# Substitutions in an antibody Fv against bacterial translational initiation factor 1

The target is bacterial translational initiation factor 1: MEIFGGIVERGEVSQVHQDGYIISSLDRNGIITRPIKPVGTESYKAGDRVYYFIFNDGTGRIICGM

The starting Fv, numbered sequentially along its heavy (H:) and light (L:) chains, is: VH: EVQLQQSGAELVRAGSSVKMSCKASGYTFTDYYMNWVKQRPGQGLEWIGYIDPDNGQTKYNEKFKGKTTLTVDKSSSTAYMQLRSLTSEDSAVYFCARLPDYDSEDYFGYWGQGTTLTVSS VL: DIQMTQTTSSLSASLGDRVTISCRASQDIFNYLNWYQQKPDGTVKLLIYYSSKLQSGVPSRFSGSGSGTDYSLTISNLEQEDIATYFCQQYVVAPFTFGGGTKLEIK

Structure prediction before any mutation:
């Protein structure tokens, strides 16, 4: 049995892609995500700040705008 | 047809400020971010920052954050870049550019002709 | 910051040649890579965006490929007007950094 944890962080939308958003971490310098989708239906643009989470395998979601 | 028309060459003294312009035409100015790029001889291209013309929100390369102010005038579809406390290191060609933005379906990209800045001592 | 490296600063080729220009990123940029052409008169044009998508009006002899950290621009059937300096740029995260450029000349 493996226990998977994740982290919840503040981020900034760096790029918008049809498969989701690339988020630059505001809490860990130099970290960017793969494209991740929002849990809700909100749309974002580059520069928007968000709360998001990421699991150890790089999957995750945008929770909401800050 | 999309055009980005930049203001003319500038010769200025070290320590002063300069403000250059980029007038956009042929598209809806507020729909696309405006980027600025510096090119010094032998240094290649450096991204300075962008501005969202719709709301004035900016993002700067940290290297230029104390040097540069980006603004827009929506009524004239014109973007501006101000450089302050000029030194010889600021002598360069400066481009405005509408680059592909966050939407990969939008593949239009356009560059202005460049503004040459020469800083004299 | 993501560093972009074009190890070849200049190259010479003959008309009609197939030329490949390389660009390497210091980390995965998820195909968020542009290729630009700067003509000798200083004018700059976007050629390729998102690593492989051809900008409208760019001849089909230009193509882009790559993934992860390694990307290439290929010019097939080189023509005289292709004399220029070619730059890559990542746009996955600010600052949107450029490669050092590769100057292409006709021998």
């Amino acid at each position: 049995m493996e226990i998977f944890g994740g982290i919840v962080e503040r981020g900034e939308v760096s790029q918008v892609h049809q498969d989701g958003y690339i988020i630059s971490s505001l809490d860990r310098n130099g970290i960017i995500t793969r494209p991740i989708k929002p849990v809700g239906t909100e749309s974002y643009k580059a520069g928007d700040r968000v709360y998001y989470f990421i699991f150890n395998d790089g999957t995750g979601r945008i929770i909401c705008g800050m | 047809e999309v055009q980005l028309q930049q203001s003319g060459a500038e010769l200025v003294r070290a320590g002063s400020s300069v403000k250059m312009s980029c007038k956009a035409s042929g598209y809806t100015f507020t729909d696309y971010y405006m980027n600025w790029v510096k090119q010094r001889p032998g240094q290649g291209l450096e991204w300075i920052g962008y501005i969202d013309p719709d709301n004035g929100q900016t993002k700067y390369n940290e290297k230029f954050k104390g040097k540069t102010t980006l603004t827009v005038d929506k009524s004239s579809s014109t973007a501006y870049m101000q450089l302050r406390s000029l030194t010889s290191e600021d002598s360069a060609v400066y481009f405005c550019a509408r680059l592909p933005d966050y939407d990969s379906e939008d593949y239009f990209g356009y560059w202005g002709q460049g503004t040459t800045l020469t800083v004299s001592s | 910051d993501i560093q972009m490296t074009q190890t070849t600063s200049s190259l010479s080729a003959s008309l009609g040649d197939r030329v490949t220009i390389s660009c390497r990123a210091s980390q995965d940029i998820f195909n968020y890579l542009n290729w630009y052409q700067q003509k000798p008169d200083g004018t700059v044009k976007l050629l390729i965006y998102y690593s492989s998508k051809l900008q409208s009006g760019v001849p089909s002899r230009f193509s882009g490929s790559g993934s992860g950290t390694d990307y290439s621009l290929t010019i097939s059937n080189l023509e005289q007007e292709d004399i220029a300096t070619y730059f890559c740029q990542q746009y996955v995260v600010a600052p949107f950094t450029f490669g050092g450029g590769t100057k292409l000349e006709i021998k």

All structures and effects here come from a prediction model, and real binding may differ.

1. What does H:Y50G/L:Y91I do to the starting design? Prediction: affinity is essentially unchanged. H:Tyr50 has no steady contact to lose. In CDR-L3, L:Ile91 keeps the hydrogen bond to target Gln15, which comes from the binder's backbone and needs no particular side chain. The starting design remains the incumbent.

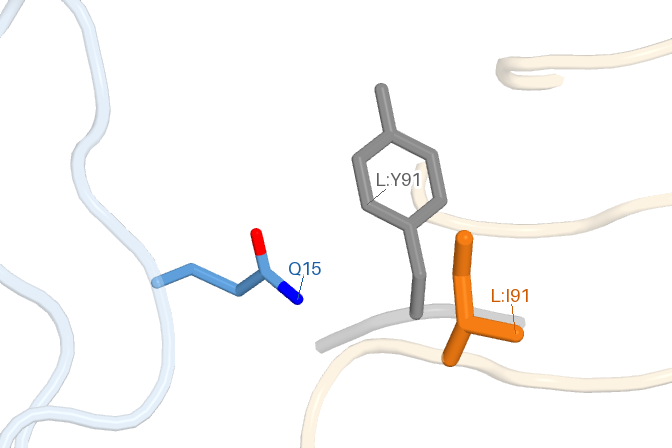
L:Y91I beside target Gln15, with the old side chain gray, the new one orange and target residues blue. Here and below, any dashes link polar atoms that lie close in one sampled model; the description keeps to bonds found in a majority of the models.

2. How does H:E105D/L:F96Y compare? Prediction: it should bind about as well as the incumbent, which stays. Neither acid at H:105 in CDR-H3 holds a contact, and L:Tyr96, with its added hydroxyl, only grazes target Ser14.

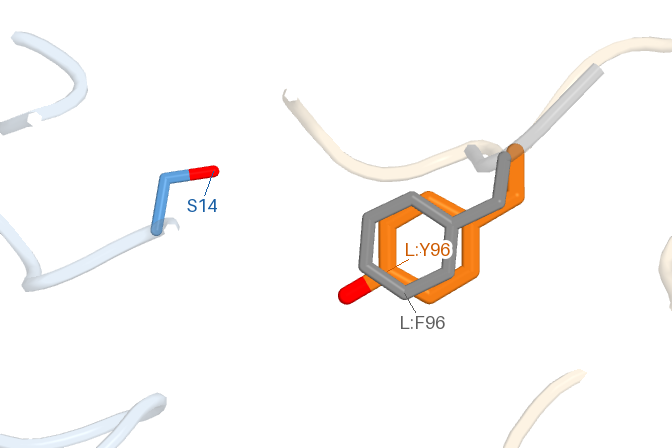
L:F96Y near target Ser14.

3. What about H:S104A/L:F30L? Prediction: no real change in affinity is expected, and neither substitution is kept. In CDR-L1, L:Phe30 lies against target Ile22, Ile32, Thr33 and Arg34, while leucine reaches only Ile22. The broader aromatic contact seems dispensable here. H:104 stays clear of the target.

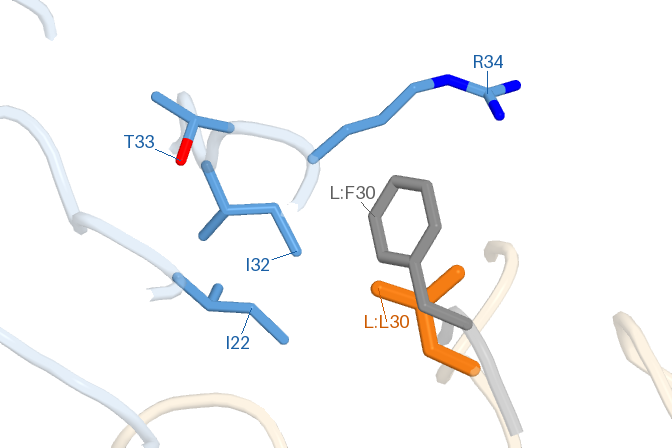
L:F30L with target Ile22, Ile32, Thr33 and Arg34.

4. Does H:Q57N/H:P100S/L:Y91R make a difference? Prediction: affinity holds level, so the incumbent stands. Shortening H:Gln57 removes only glancing contacts with target Lys45 and Gly47, and H:100 makes none either way. Arginine at L:91 preserves the backbone bond to Gln15.

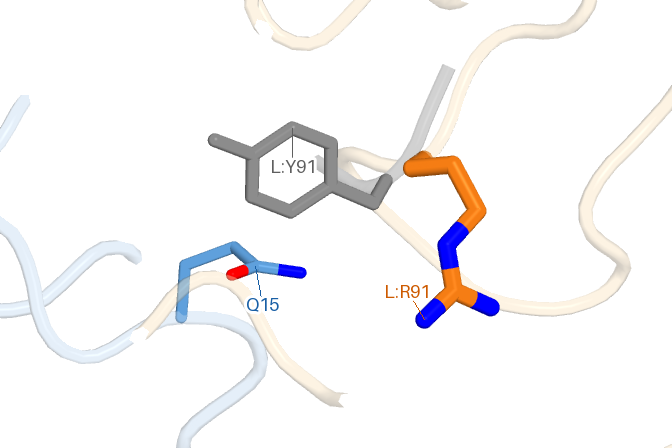
L:Y91R beside target Gln15.

5. What follows from L:Y50L/L:V92F? Prediction: the pair is expected to reduce affinity and is dropped. L:Tyr50 only brushes target His17, but L:Val92 nestles against Ile22 and Ile32 while its backbone bonds to Ser14. Phenylalanine may be too bulky there, though the model cannot place this design reliably enough to tell.

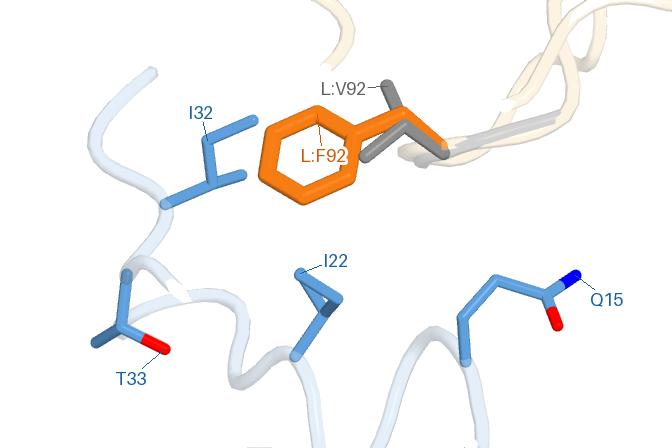
L:V92F laid onto the incumbent's pose, with target Gln15, Ile22, Ile32 and Thr33.

6. How does H:Y33F/L:Y91H/L:V93R fare? Prediction: affinity decreases, and the incumbent stays. The design removes the H:Tyr33 hydroxyl that bonds to the backbone of target Ala46, and puts a charge where L:Val93 meets hydrophobic Ile32. Its binding mode is uncertain, so no single substitution can be blamed.

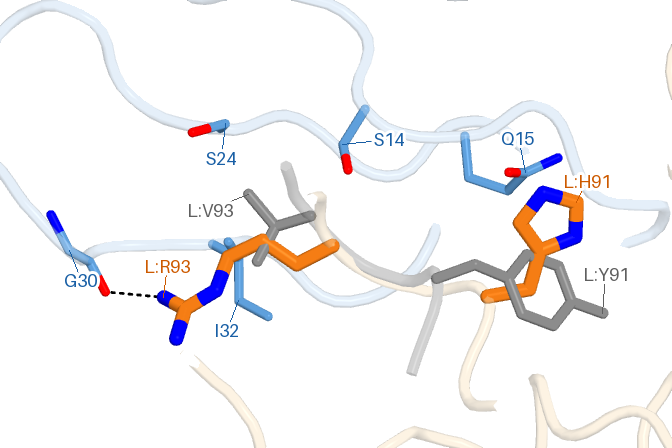
L:V93R and L:Y91H with target Ser14, Gln15, Ser24, Gly30 and Ile32.

7. What happens with H:D103S/L:Y32S/L:F96Y? Prediction: affinity increases greatly, making this the new incumbent. L:Ser32 trades tyrosine's contacts with target Gln15, His17 and Ile22 for a hydrogen bond to His17. H:Ser103 settles against Val16, which aspartate hardly reached, and L:Tyr96 bonds to the Ser14 backbone. Since L:F96Y brought no gain in design 2, the two small serines may allow a closer fit.

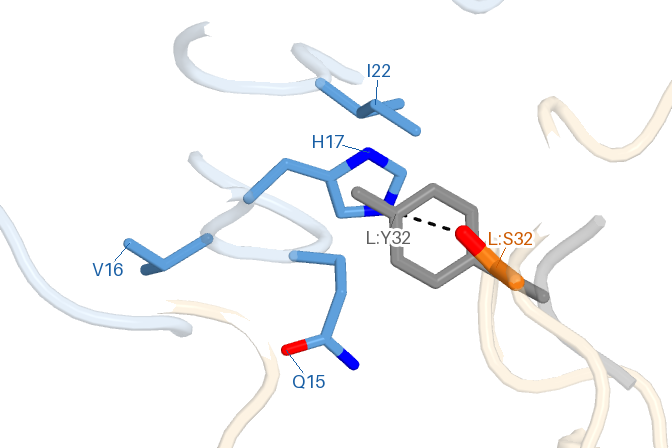
L:Y32S with target Gln15, Val16, His17 and Ile22.

8. What does H:E105D/H:F108K do in CDR-H3? Prediction: it is expected to enhance affinity, and both substitutions carry forward. H:Asp105 hydrogen-bonds to target Gln18, a contact glutamate lacked, and L:Tyr50 gains a bond to His17. H:Lys108 does not engage the target. H:E105D made no such bond in design 2, so its effect probably depends on the surrounding loops.

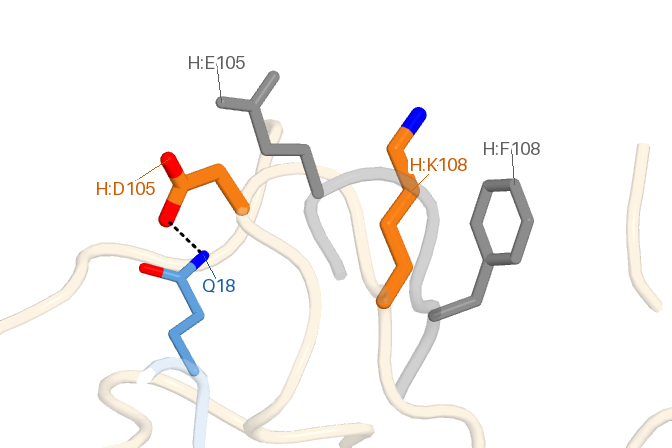
H:E105D and H:F108K with target Gln18.

9. And H:S103E/L:D28H? Prediction: affinity falls sharply, and design 8 remains the incumbent. H:Glu103 still touches target Val16 but loses the backbone-to-backbone bond that serine makes there, and the H:Asp105 bond to Gln18 also goes. Either residue at L:28 merely skims Ile32, which suggests the longer side chain at H:103 is unsettling CDR-H3.

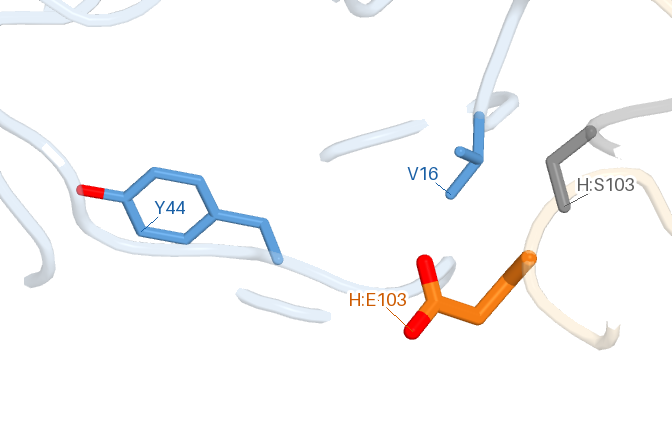
H:S103E with target Val16 and Tyr44, the incumbent laid onto the new pose.

10. Where does H:Y33I/L:Y50L land? Prediction: affinity is about the same, and the pair is not kept. H:Ile33 gives up tyrosine's contact and hydrogen bond with target Ala46, while L:Leu50 loses the bond to His17 and hardly reaches it. Neither tyrosine appears essential in this incumbent.

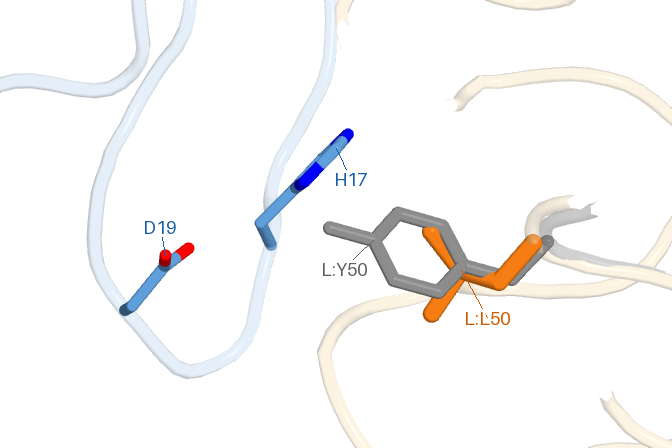
L:Y50L with target His17 and Asp19.

11. What comes of H:S103E/H:D105Y? Prediction: a large reduction in affinity is expected, so the incumbent holds. H:Glu103 extends to target Lys45 but again loses the backbone bond to Val16. H:Tyr105 finds nothing to replace aspartate's bond to Gln18.

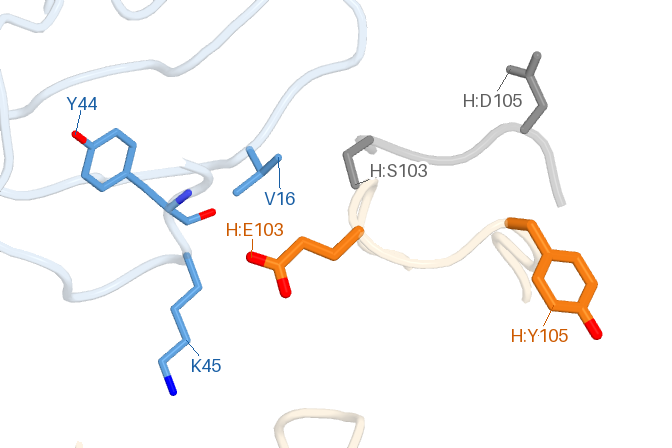
H:S103E and H:D105Y with target Val16, Tyr44 and Lys45, the incumbent laid onto the new pose.

12. How about H:S103H/H:D105H? Prediction: affinity drops steeply, and the design is set aside. H:His103 reaches target Lys45 and bonds to the Tyr44 backbone, but the hydrogen bonds from H:103 to Val16, H:105 to Gln18 and L:Tyr50 to His17 all disappear. As with glutamate, extra reach at H:103 seems to come at the expense of the loop's fit.

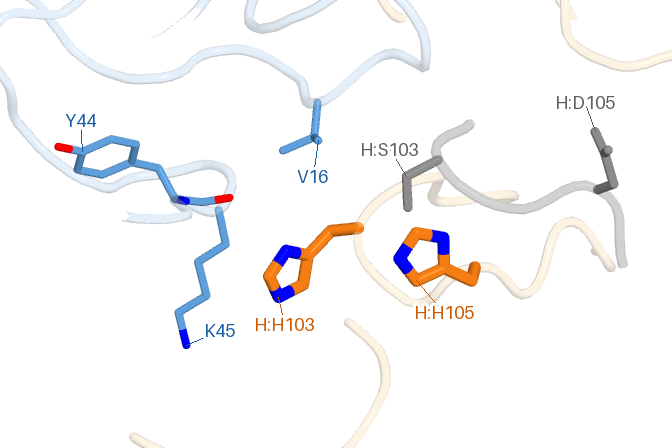
H:S103H and H:D105H with target Val16, Tyr44 and Lys45, the incumbent laid onto the new pose.

13. What does H:Q57N/L:Y91R do on this incumbent? Prediction: affinity increases, and both substitutions are kept. H:Asn57 loses glutamine's bond to the backbone of target Gly47, and L:Arg91 retains only the backbone bond to Gln15. The gain may instead come from CDR-H3, where H:Asp101 and the H:Tyr102 backbone take over Val16 from H:Ser103. The same pair brought no gain in design 4, alongside H:P100S on the starting sequence.

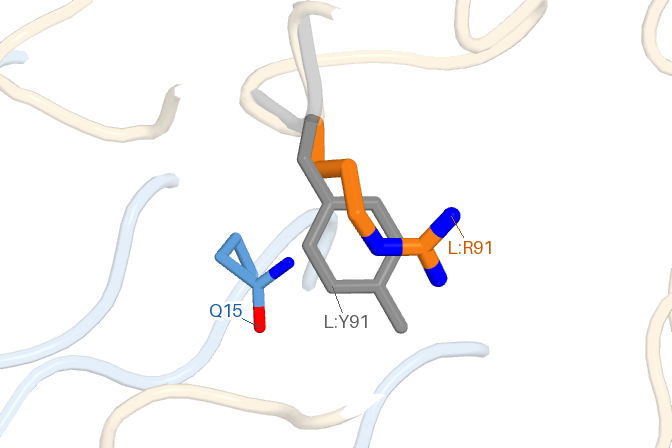
L:Y91R next to target Gln15.

14. What is the effect of L:D28Y/L:S32R/L:R91Y? Prediction: it is expected to reduce affinity greatly, leaving design 13 as the incumbent. A long arginine replaces the serine that bonds to target His17, L:91 reverts to tyrosine, and a ring arrives near Ile32. Crowding at L:32 is plausible, but the model finds no dependable pose to check this against.

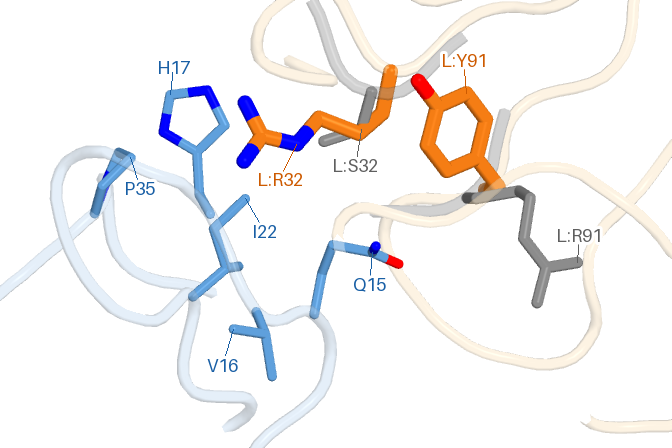
L:S32R and L:R91Y with target Gln15, Val16, His17, Ile22 and Pro35.

15. How does H:Y33F/L:F30L perform? Prediction: affinity decreases markedly, and the incumbent stays. The pair removes the hydroxyl that bonds to target Ala46 and the ring lying across Ile22, Thr33, Arg34 and Pro35. Designs 10 and 3 tolerated these losses separately, so the combination or the altered background may matter. The pose is too uncertain to say.

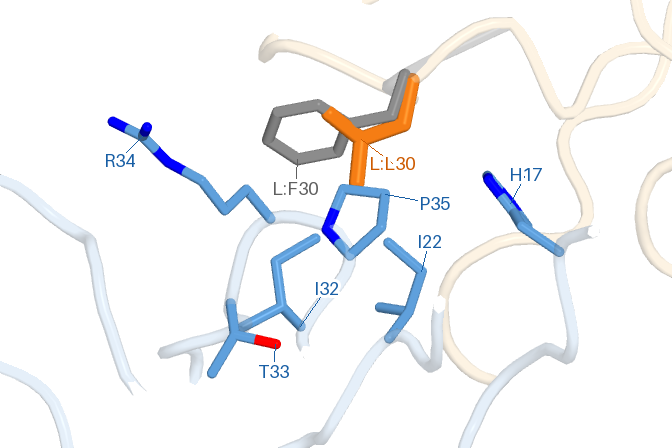
L:F30L laid onto the incumbent's pose, with target His17, Ile22, Ile32, Thr33, Arg34 and Pro35.

16. What about H:L99T/L:S52N? Prediction: much lower affinity is expected, and neither is kept. Neither position contacts the target before or after, yet H:Tyr102 loses its backbone bonds to target Val16 and Gln18, and H:Asp101 leaves Val16. H:Leu99 may support CDR-H3 from its base, though the contacts do not establish this.

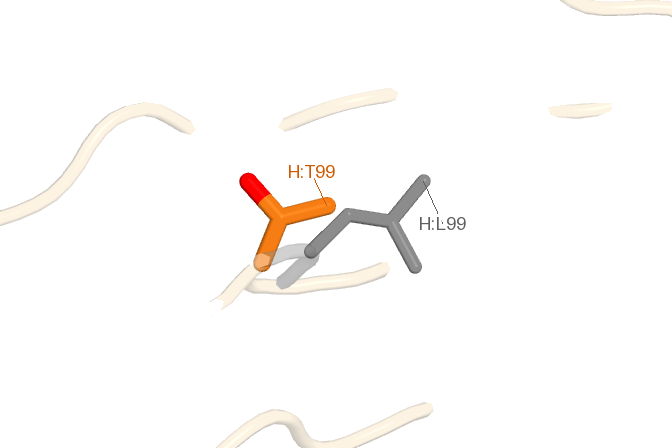
H:L99T, with no target residue close enough to draw.

17. What does H:Y102W/L:S32T bring? Prediction: affinity declines substantially, so the incumbent stands. H:Trp102 touches target Val16, His17 and Gln18 but lacks the two backbone bonds that tyrosine makes. L:Thr32 loses serine's bond to His17, and H:Asp105 releases Gln18. Both replacements are larger and may disturb a snug fit.

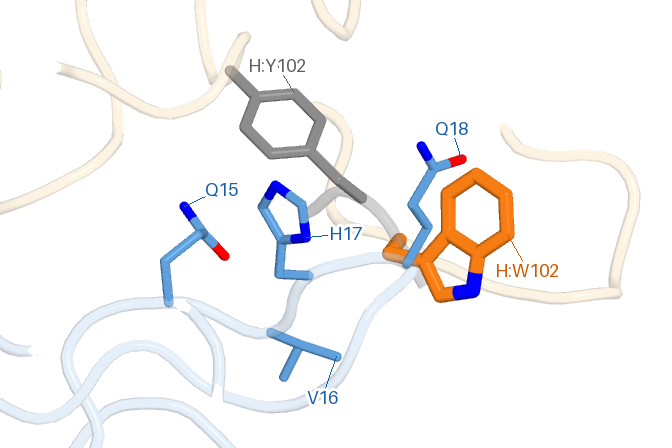
H:Y102W and L:S32T with target Gln15, Val16, His17 and Gln18.

Design 13 is the best overall, with far higher predicted affinity than the start and a confidently modelled interface. It carries H:Q57N/H:D103S/H:E105D/H:F108K and L:Y32S/L:Y91R/L:F96Y.

Its sequence is: VH: EVQLQQSGAELVRAGSSVKMSCKASGYTFTDYYMNWVKQRPGQGLEWIGYIDPDNGNTKYNEKFKGKTTLTVDKSSSTAYMQLRSLTSEDSAVYFCARLPDYSSDDYKGYWGQGTTLTVSS VL: DIQMTQTTSSLSASLGDRVTISCRASQDIFNSLNWYQQKPDGTVKLLIYYSSKLQSGVPSRFSGSGSGTDYSLTISNLEQEDIATYFCQQRVVAPYTFGGGTKLEIK

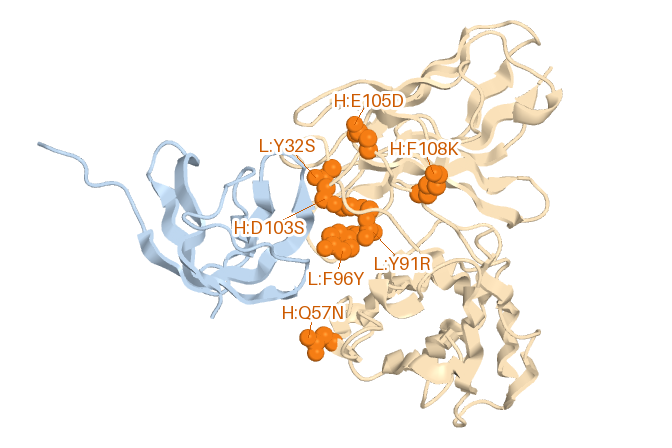
The final complex, with the target pale blue, the binder pale orange and side chains that differ from the start as orange spheres.

The predictions favor a binder that lines the target's Ser14 to Gln18 stretch with hydrogen bonds. The backbones of L:Val92, L:Arg91 and H:Tyr102 supply several, so loop shape appears important. Side chains add the rest: tyrosine at L:96 for Ser14, a small serine at L:32 for His17, and aspartate at H:105 for Gln18.

Around this core, the favored design sets compact valines at L:92 and L:93 and phenylalanine at L:30 against the hydrophobic patch formed by target Ile22 and Ile32 and its neighbors. It also keeps two salt bridges, H:Asp52 to target Lys45 and H:Lys59 to target Glu12, although no design tests them. The tyrosines at H:33 and L:50 add bonds to Ala46 and His17 but seem more negotiable.

Because substitutions always came in groups, the cautions are inferences. The predictions disfavor residues larger than serine at H:103 and L:32, aromatic replacements for H:Asp105, tryptophan at H:102, bulk at L:92 and charge at L:93. Both designs with phenylalanine at H:33 also fare worse. Even changes away from the interface deserve care if they could shift CDR-H3 off target Val16 and Gln18.